The starting design is a 122-residue nanobody aimed at Oweho_1499, a nucleoid-associated protein from Flavobacteriales. Every structure and binding outcome here is a computational prediction, and none comes from an experiment.

The target sequence, possibly a single domain of the protein, is: MGDMMGQLKDAQQKMEETKERLKSITMVEESNNGKIKVTISAAREIKDIHIDESLLQDTEELSDNLVLTLNKAMEKANNVNESEMQGAAAGMMNMPGMGNLFGK

The starting nanobody is: EVQLQASGGGLVQAGGSLRLSCAASGSIDFIISMAWYRQSPGKERELVAKSVFDFTVYADSVKGRFTISNDAAKNTVDLQMNSLKPEDTAVYYCNAQVYSVDDDSSGSYFVWGQGTQVTVSS

A model of the two together, with the target as the first chain:
């Protein structure tokens, strides 16, 4: 109990490290038979969008399909983000004394 | 909230050039597309040029004369208008489709800028 401030600093550092690691966890969502590919991170950052040249003839349809693909990619990113953050928090609850700090 | 500010309109003689600029400001997560539309009196608003990432589209009436370009770092889109004709006279509006990321939700929406008048005299 005499080093609770050190345990708090360690827990805060681990949470920040998890937030930084989320930027490196990426997912790819595809649509239009692979002609649209969205790469997004678990930190909800859009990393890359690839669009096949054959889709240029109808930019309105392209934009609509891109939005749908982005929404699906973001849903995946949100799910991973929540899972990773919850896992990090659960790991901190296993540290001596830390459970009391997060409960209330 | 994203806001668009269009500028660069004015009066020019036929054959001349103008450069319109549209700057996006506010809480911007990601811009899906930026476009220029124009509206002449008594007509519906029509697409002039649109940029979706690396792909650009132009109305047939402006191909070869107008060039759309963007600067993602500055969240701006410009329209270089060369070889202007009297029929290019219109109010020009910029438009953006923005993808918003929020703790609770995400999705896209459209934002319109205020128009800028372009007048091409004979």
């Amino acid at each position: 109990m005499g080093d609770m401030m050190g345990q708090l600093k360690d827990a805060q550092q681990k949470m920040e490290e998890t937030k930084e690691r989320l930027k490196s966890i990426t997912m790819v969502e595809e649509s239009n038979n692979g002609k649209i590919k969205v790469t997004i991170s678990a930190a909800r950052e859009i990393k890359d969008i690839h669009i096949d040249e054959s889709l240029l003839q109808d930019t309105e349809e392209l934009s609509d399909n891109l939005v749908l693909t982005l929404n699906k990619a973001m849903e995946k990113a949100n799910n991973v983000n929540e899972s990773e953050m919850q896992g990090a928090a659960a790991g901190m609850m296993n540290m001596p004394g830390m459970g009391n700090l997060f409960g209330k | 909230e994203v806001q668009l500010q269009a500028s660069g309109g004015g009066l020019v003689q036929a054959g001349g050039s103008l450069r319109l600029s549209c700057a996006a400001s506010g809480s911007i997560d990601f811009i899906i597309s930026m476009a220029w539309y124009r509206q002449s009196p008594g007509k519906e608003r029509e697409l002039v040029a649109k940029s979706v990432f690396d792909f650009t589209v132009y109305a047939d009436s402006v191909k070869g004369r107008f060039t759309i370009s963007n600067d993602a770092a500055k969240n701006t889109v410009d329209l270089q208008m060369n070889s202007l004709k009297p029929e290019d006279t219109a109010v020009y509006y910029c438009n953006a489709q923005v993808y918003s990321v929020d703790d609770d939700s995400s999705g896209s929406y459209f934002v319109w800028g205020q128009g800028t008048q372009v007048t091409v005299s004979s």

Residues are numbered sequentially along each chain, without an antibody numbering scheme. All three of the nanobody's binding loops rest on a largely hydrophobic surface. In CDR1, Phe30 lies against the target's Ile46 and Ile49, and Ile32 against its Leu70. In CDR2, Phe53 covers the target's Ile49, Ile51 and Leu66, Phe55 meets its Ile51, Glu53 and Leu56, and Val52 and Val57 reach its Leu62 and Thr59, respectively. In CDR3, Tyr99 sits on the target's Leu70 and hydrogen-bonds to its Asn71, Val101 touches its Arg44 and Met74, and Ser108 meets its Val67.

Each mutant is built on the baseline, the best design up to that point, and compared with it. Substitutions always refer to the nanobody.

What does p.Asp103Gln+p.Ser106Thr+p.Gly107His do in CDR3? Predicted binding is reduced. The original residues only graze the target, Asp103 at Arg44, Ser106 at Asn71 and Met74, and Gly107 at Asn71. The mutant has no reliable pose, and such light contacts do not explain why. The starting design remains the baseline.

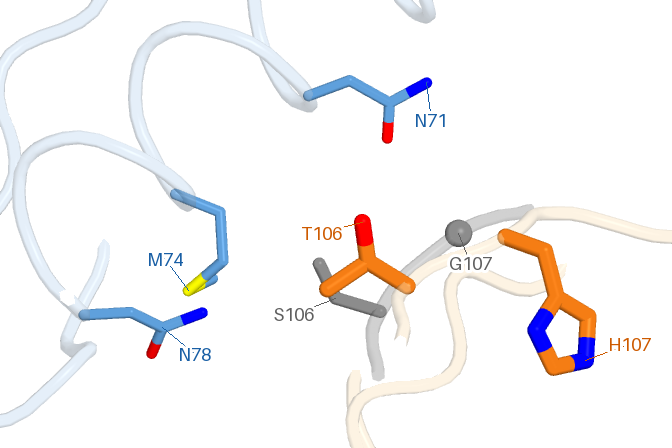
The p.Ser106Thr and p.Gly107His sites near the target's Asn71, Met74 and Asn78, with old side chains in gray, new ones in orange and target residues in blue. These views use one predicted model apiece and draw its polar contacts as dashes; only those that persist from model to model count as bonds in the text.

How does p.Phe53Ile fare in CDR2? Predicted affinity rises. Isoleucine keeps the phenylalanine's contacts with the target's Ile51 and Leu66, though in this model it no longer reaches Ile49. A compact, branched hydrocarbon may nest among these aliphatic side chains more comfortably than a broad ring. This mutant becomes the baseline.

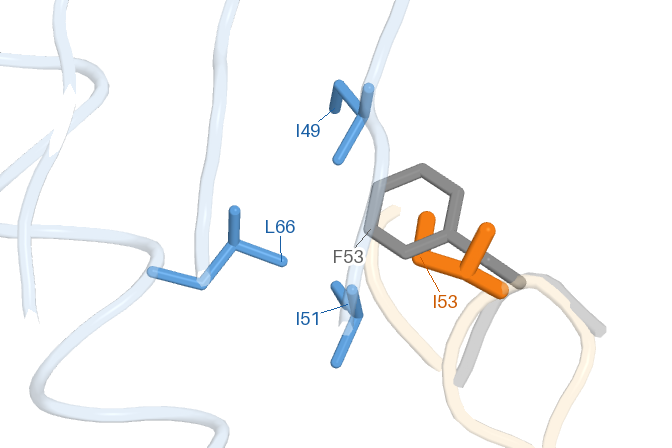
A close-up of p.Phe53Ile with the target's Ile49, Ile51 and Leu66.

What about p.Asp54Gln, one position along? It is predicted to be helpful and is carried forward. Neither the aspartate nor the glutamine touches the target consistently, so contacts cannot account for the gain. Removing a negative charge near an acidic stretch of the target could play a part, as could a change in the loop's preferred shape.

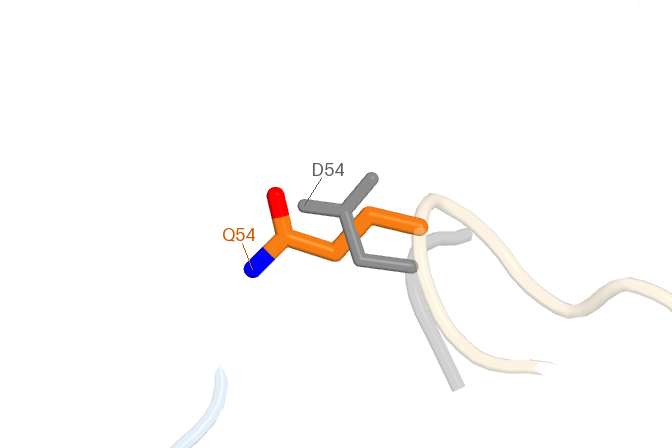
The p.Asp54Gln site, with no target residue close enough to be drawn.

What happens with p.Phe55Arg? Predicted affinity falls steeply. In the baseline, Phe55 presses against the target's Ile51 and Leu56, whereas the mutant cannot be placed with confidence. Arginine ends in a charged group that favors water, and it is probably a poor replacement for a nonpolar ring on this patch. Phe55 stays.

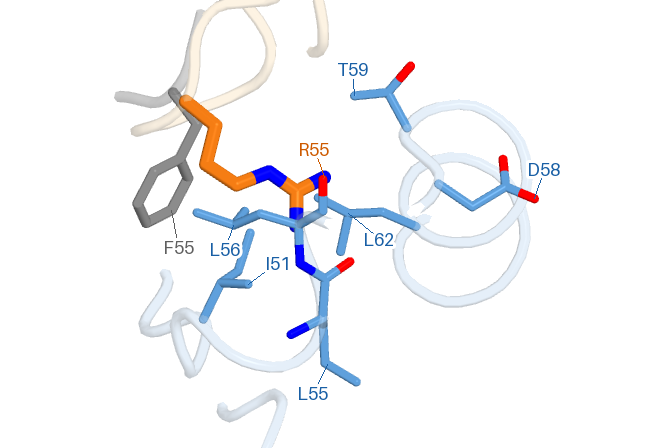
The p.Phe55Arg mutant laid onto the baseline pose, near the target's Ile51, Leu55, Leu56 and Leu62.

Where does p.Val52Ile+p.Asp103Tyr+p.Ser108Asp lead? Predicted binding is improved. In CDR2, Val52 only brushes the target's Thr59, Leu62 and Ser63 in the current baseline, while the slightly longer isoleucine settles against Leu62. In CDR3, Asp103 has no lasting partner, but tyrosine lies against the target's Arg44, Asn78 and Glu82 and hydrogen-bonds to that glutamate. Asp108 also sits more firmly on the target's Val67 than serine does. Any of these closer contacts could contribute, and all three substitutions enter the baseline together.

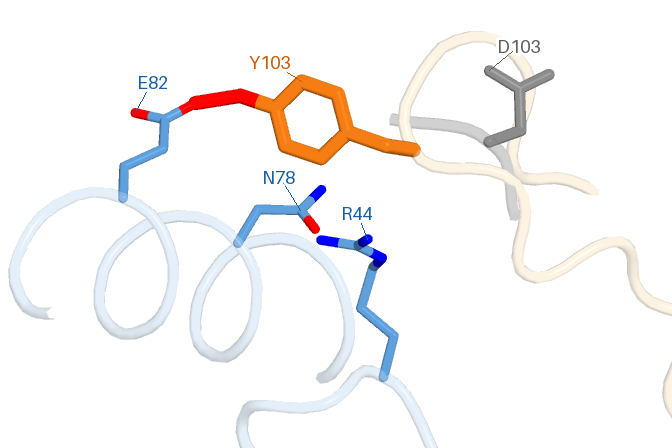
The p.Asp103Tyr site beside the target's Arg44, Asn78 and Glu82, with the old binder laid onto the new pose.

What is the effect of p.Phe30Arg+p.Tyr103Gln, in CDR1 and CDR3? The pair is predicted to be very harmful and is dropped. It removes the ring that covers the target's Ile46 and Ile49, along with the tyrosine that reaches its Arg44, Asn78 and Glu82, and no dependable pose remains. Earlier designs dock without a tyrosine at 103, which casts suspicion on putting a charge at hydrophobic position 30, but neither change is tested alone.

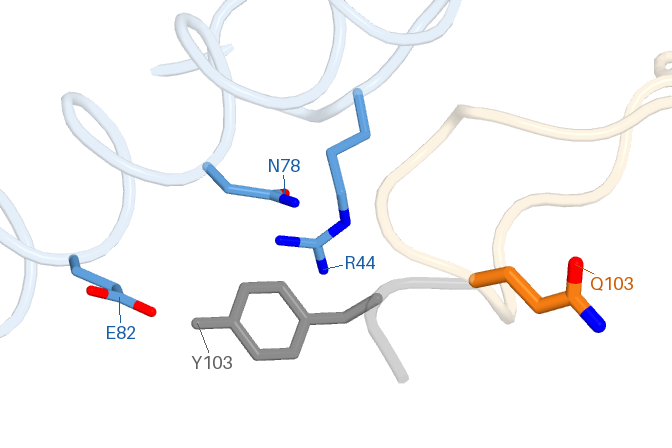
The p.Tyr103Gln site by the target's Arg44, Asn78 and Glu82, with the mutant laid onto the baseline pose.

How does CDR3 take to p.Gln97Phe+p.Gly107Thr? Predicted affinity goes up, and both substitutions are kept. Gln97 hydrogen-bonds to the target's Ser63, and phenylalanine trades that bond for packing against both Ser63 and Val67. Thr107 makes no consistent contact, where glycine skims the target's Asn71. Covering the nonpolar valine is a plausible source of the gain, though the two changes are not separated here.

The rest of the interface shifts too. The nanobody's Ile32 gains the target's Leu66, Val57 gains its Leu56, and Lys50 forms a hydrogen bond to its Thr59. Meanwhile, Tyr99 stops packing against the target's Asn71, and Tyr103 leaves its Arg44 and Asn78.

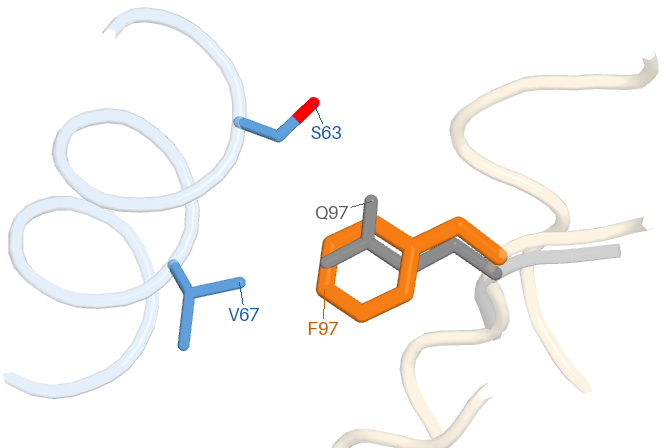
A close-up of p.Gln97Phe with the target's Ser63 and Val67.

What comes of p.Lys50Thr+p.Val57Met+p.Ser106Ala? Predicted binding is greatly reduced, so the baseline stands. Lys50 and Ser106 hydrogen-bond to the target's Thr59 and Asn71, respectively, and Val57 fits against its Leu56 and Thr59. Threonine may be too short to keep the first bond, alanine has no hydroxyl for the second, and methionine may crowd the valine's spot. With no trustworthy model of the complex, these possibilities cannot be told apart.

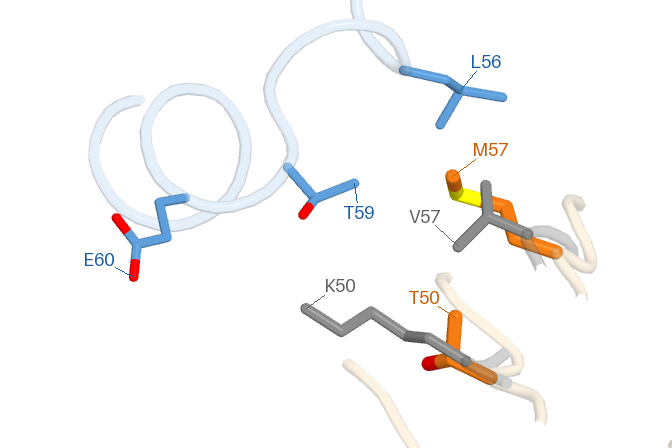
The p.Val57Met and p.Lys50Thr sites near the target's Leu56, Thr59 and Glu60.

And p.Ile32Ser+p.Phe55Tyr+p.Asp104His, with one change in each loop? Predicted affinity drops sharply, and none of them is retained. Ile32 rests on the target's Leu66, Phe55 on its Ile51, Glu53 and Leu56, and Asp104 only just reaches its Arg44 and Asn78. The mutant finds no convincing pose. Serine takes away hydrophobic surface and tyrosine adds a hydroxyl at a mostly nonpolar site, so either could be responsible, and the histidine cannot be ruled out.

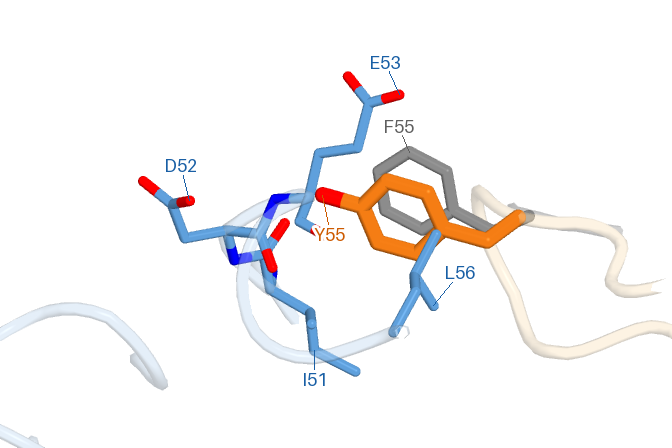
The p.Phe55Tyr site among the target's Ile51, Asp52, Glu53 and Leu56, with the mutant laid onto the baseline pose.

What does p.Tyr99Arg+p.Ser105Tyr do in CDR3? It is predicted to be strongly harmful and is set aside. Tyr99 has two jobs in the baseline, packing against the target's Val67, Leu70 and Met74 and hydrogen-bonding to Asn71, including its backbone. Ser105 uses its own backbone to bond to the target's Arg44. The mutant's placement is uncertain, perhaps because arginine, although a good hydrogen-bond donor, cannot supply the ring's nonpolar face.

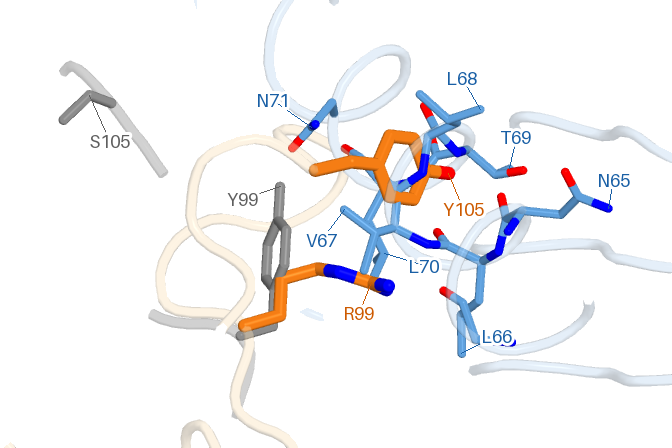
The p.Tyr99Arg+p.Ser105Tyr mutant laid onto the baseline pose, with target residues including Leu66, Val67, Leu70 and Asn71.

What does p.Ser105Tyr do by itself? Predicted binding is essentially unchanged. The hydrogen bond to the target's Arg44 survives, as makes sense for a bond made by the backbone, although neighboring Ser106 loses its bond to the target's Asn71. Since the tyrosine is tolerated alone, p.Tyr99Arg is the likely cause of the previous mutant's decline. The baseline keeps Ser105.

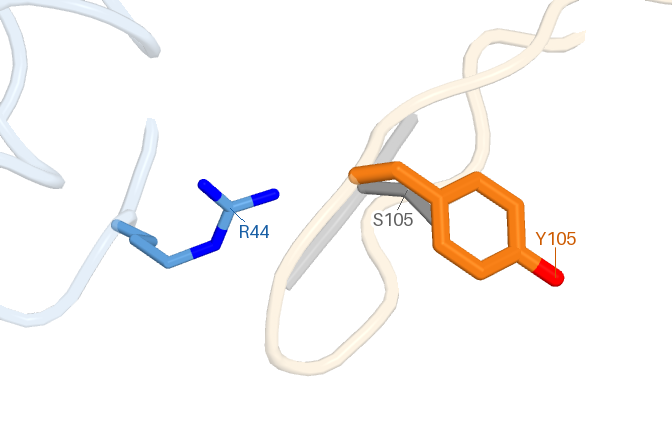
A close-up of p.Ser105Tyr beside the target's Arg44.

How does p.Phe55Arg behave on the present baseline? Once again, predicted affinity falls a long way. Phe55 now contacts the target's Ile51, Glu53 and Leu56, so an arginine could in principle pair with the glutamate, yet no credible pose emerges. The same result in two backgrounds suggests that covering the hydrophobic residues matters more than offering an opposite charge. The phenylalanine is retained.

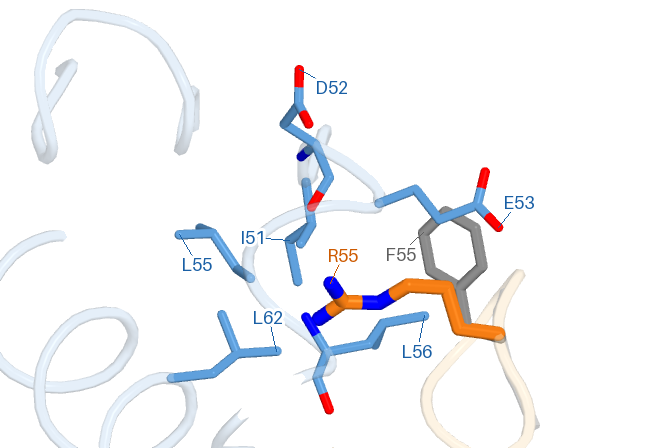
The p.Phe55Arg mutant laid onto the baseline pose, near the target's Ile51, Glu53, Leu56 and Leu62.

What follows from p.Ile53Asp+p.Phe55Tyr+p.Tyr109Glu? Predicted binding is severely reduced, and the mutant is discarded. In this baseline, Ile53 touches the target's Ile49, Ile51 and Leu66, Phe55 holds its neighboring patch, and Tyr109 in CDR3 has no regular partner. The mutant does not dock reliably. Burying an aspartate among hydrocarbons should be costly, which makes it a natural suspect, though the other two changes may add to the loss.

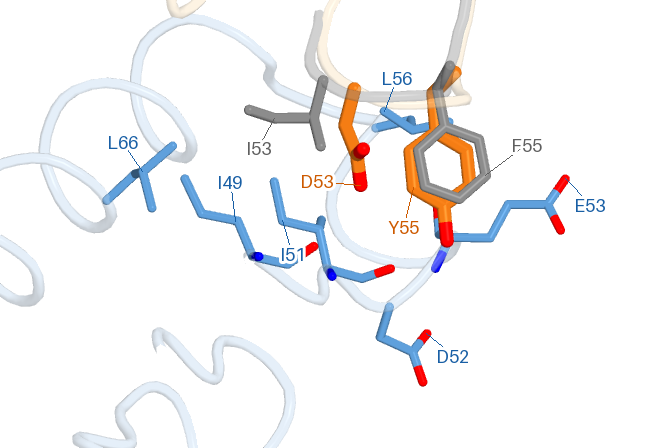
The p.Ile53Asp and p.Phe55Tyr sites by the target's Ile49, Ile51, Glu53, Leu56 and Leu66, with the mutant laid onto the baseline pose.

How does p.Ile32Tyr+p.Val101Ser turn out? The combination is predicted to be highly harmful. Ile32 in CDR1 normally meets the target's Leu66, and Val101 in CDR3 its Arg44 and Met74, but the mutant yields no clear binding arrangement. Tyrosine may be too bulky for the first site, or serine too small and polar for the second. Both original residues stay.

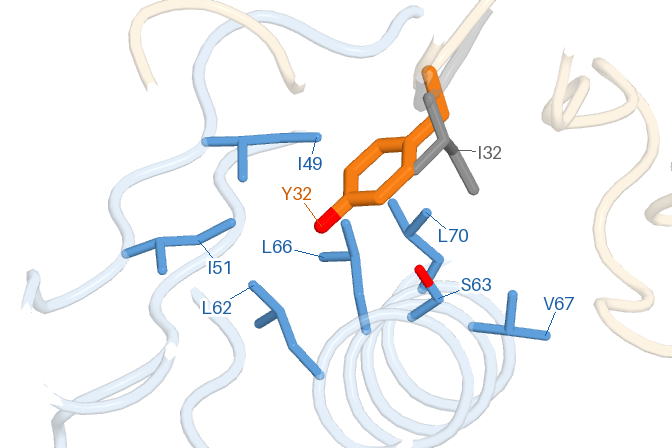
The p.Ile32Tyr site near the target's Leu62, Leu66, Val67 and Leu70, with the mutant laid onto the baseline pose.

What difference does p.Phe97Met make? Predicted affinity falls. Methionine still touches the target's Ser63 but misses its Val67. The nanobody's Tyr99 also loses Val67 while picking up the target's Ile46, and Ile32 comes away from the target's Leu66. A flexible chain seems less able than a rigid ring to fill this space and steady its neighbors. This supports a real role for Phe97, which is kept.

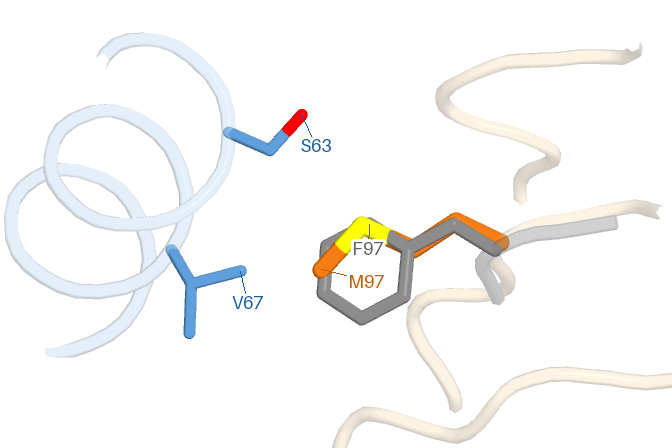
A close-up of p.Phe97Met with the target's Ser63 and Val67.

What is the result of p.Ile32Val+p.Ile53Tyr? Predicted binding is much reduced, leaving the baseline as it is. Both isoleucines contact the target's Leu66, and Ile53 also reaches its Ile49 and Ile51. The mutant has no well-defined pose. Valine may fall short of the leucine, while tyrosine brings back a ring at 53 and adds a polar hydroxyl, but their effects cannot be separated.

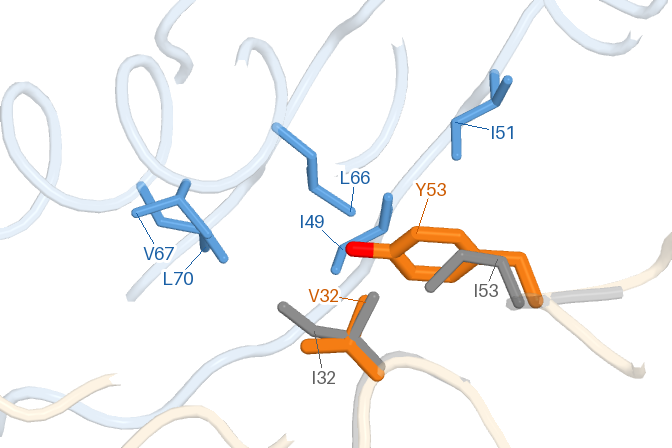
The p.Ile53Tyr+p.Ile32Val mutant laid onto the baseline pose, near the target's Ile49, Ile51, Leu66, Val67 and Leu70.

The best design overall carries p.Val52Ile+p.Phe53Ile+p.Asp54Gln+p.Gln97Phe+p.Asp103Tyr+p.Gly107Thr+p.Ser108Asp. Its predicted binding is far better than that of the starting nanobody, and its interface is modelled with confidence.

Its sequence is: EVQLQASGGGLVQAGGSLRLSCAASGSIDFIISMAWYRQSPGKERELVAKSIIQFTVYADSVKGRFTISNDAAKNTVDLQMNSLKPEDTAVYYCNAFVYSVDYDSSTDYFVWGQGTQVTVSS

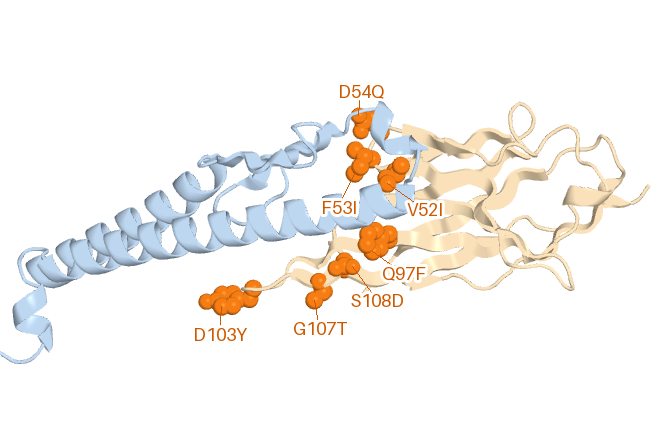
The whole final complex, with the target in pale blue, the nanobody in pale orange and the side chains that differ from the start as orange spheres.

For this target, the predictions favor close-fitting nonpolar side chains across the strand residues Ile49 and Ile51 and the helical surface that includes Leu56, Leu62, Leu66, Val67, Leu70 and Met74. The clearest preferences in the nanobody are a branched isoleucine at 53, phenylalanine at 55 and 97, and a tyrosine at 99 that can both pack and hydrogen-bond to the target's Asn71. Phe30, Ile32, Ile52, Val57 and Val101 complete the hydrophobic face, though the evidence for them comes from combined substitutions.

Around that face, the models place hydrogen bonds from the nanobody's Lys50 to the target's Thr59, from Ser106 to its Asn71, and from the backbones of Asp102 and Ser105 to its Arg44. Position 105 accepts either serine or tyrosine, and glutamine is preferred to aspartate at 54 despite making no steady contact. Tyr103 is retained, but its contacts do not persist in the final model.

Above all, the predictions argue against charge on the hydrophobic face, since every mutant that introduces it at 30, 53, 55 or 99 fares far worse. They also suggest caution with a different size at 32 or a tyrosine at 53 or 55, although those changes are only tested alongside others.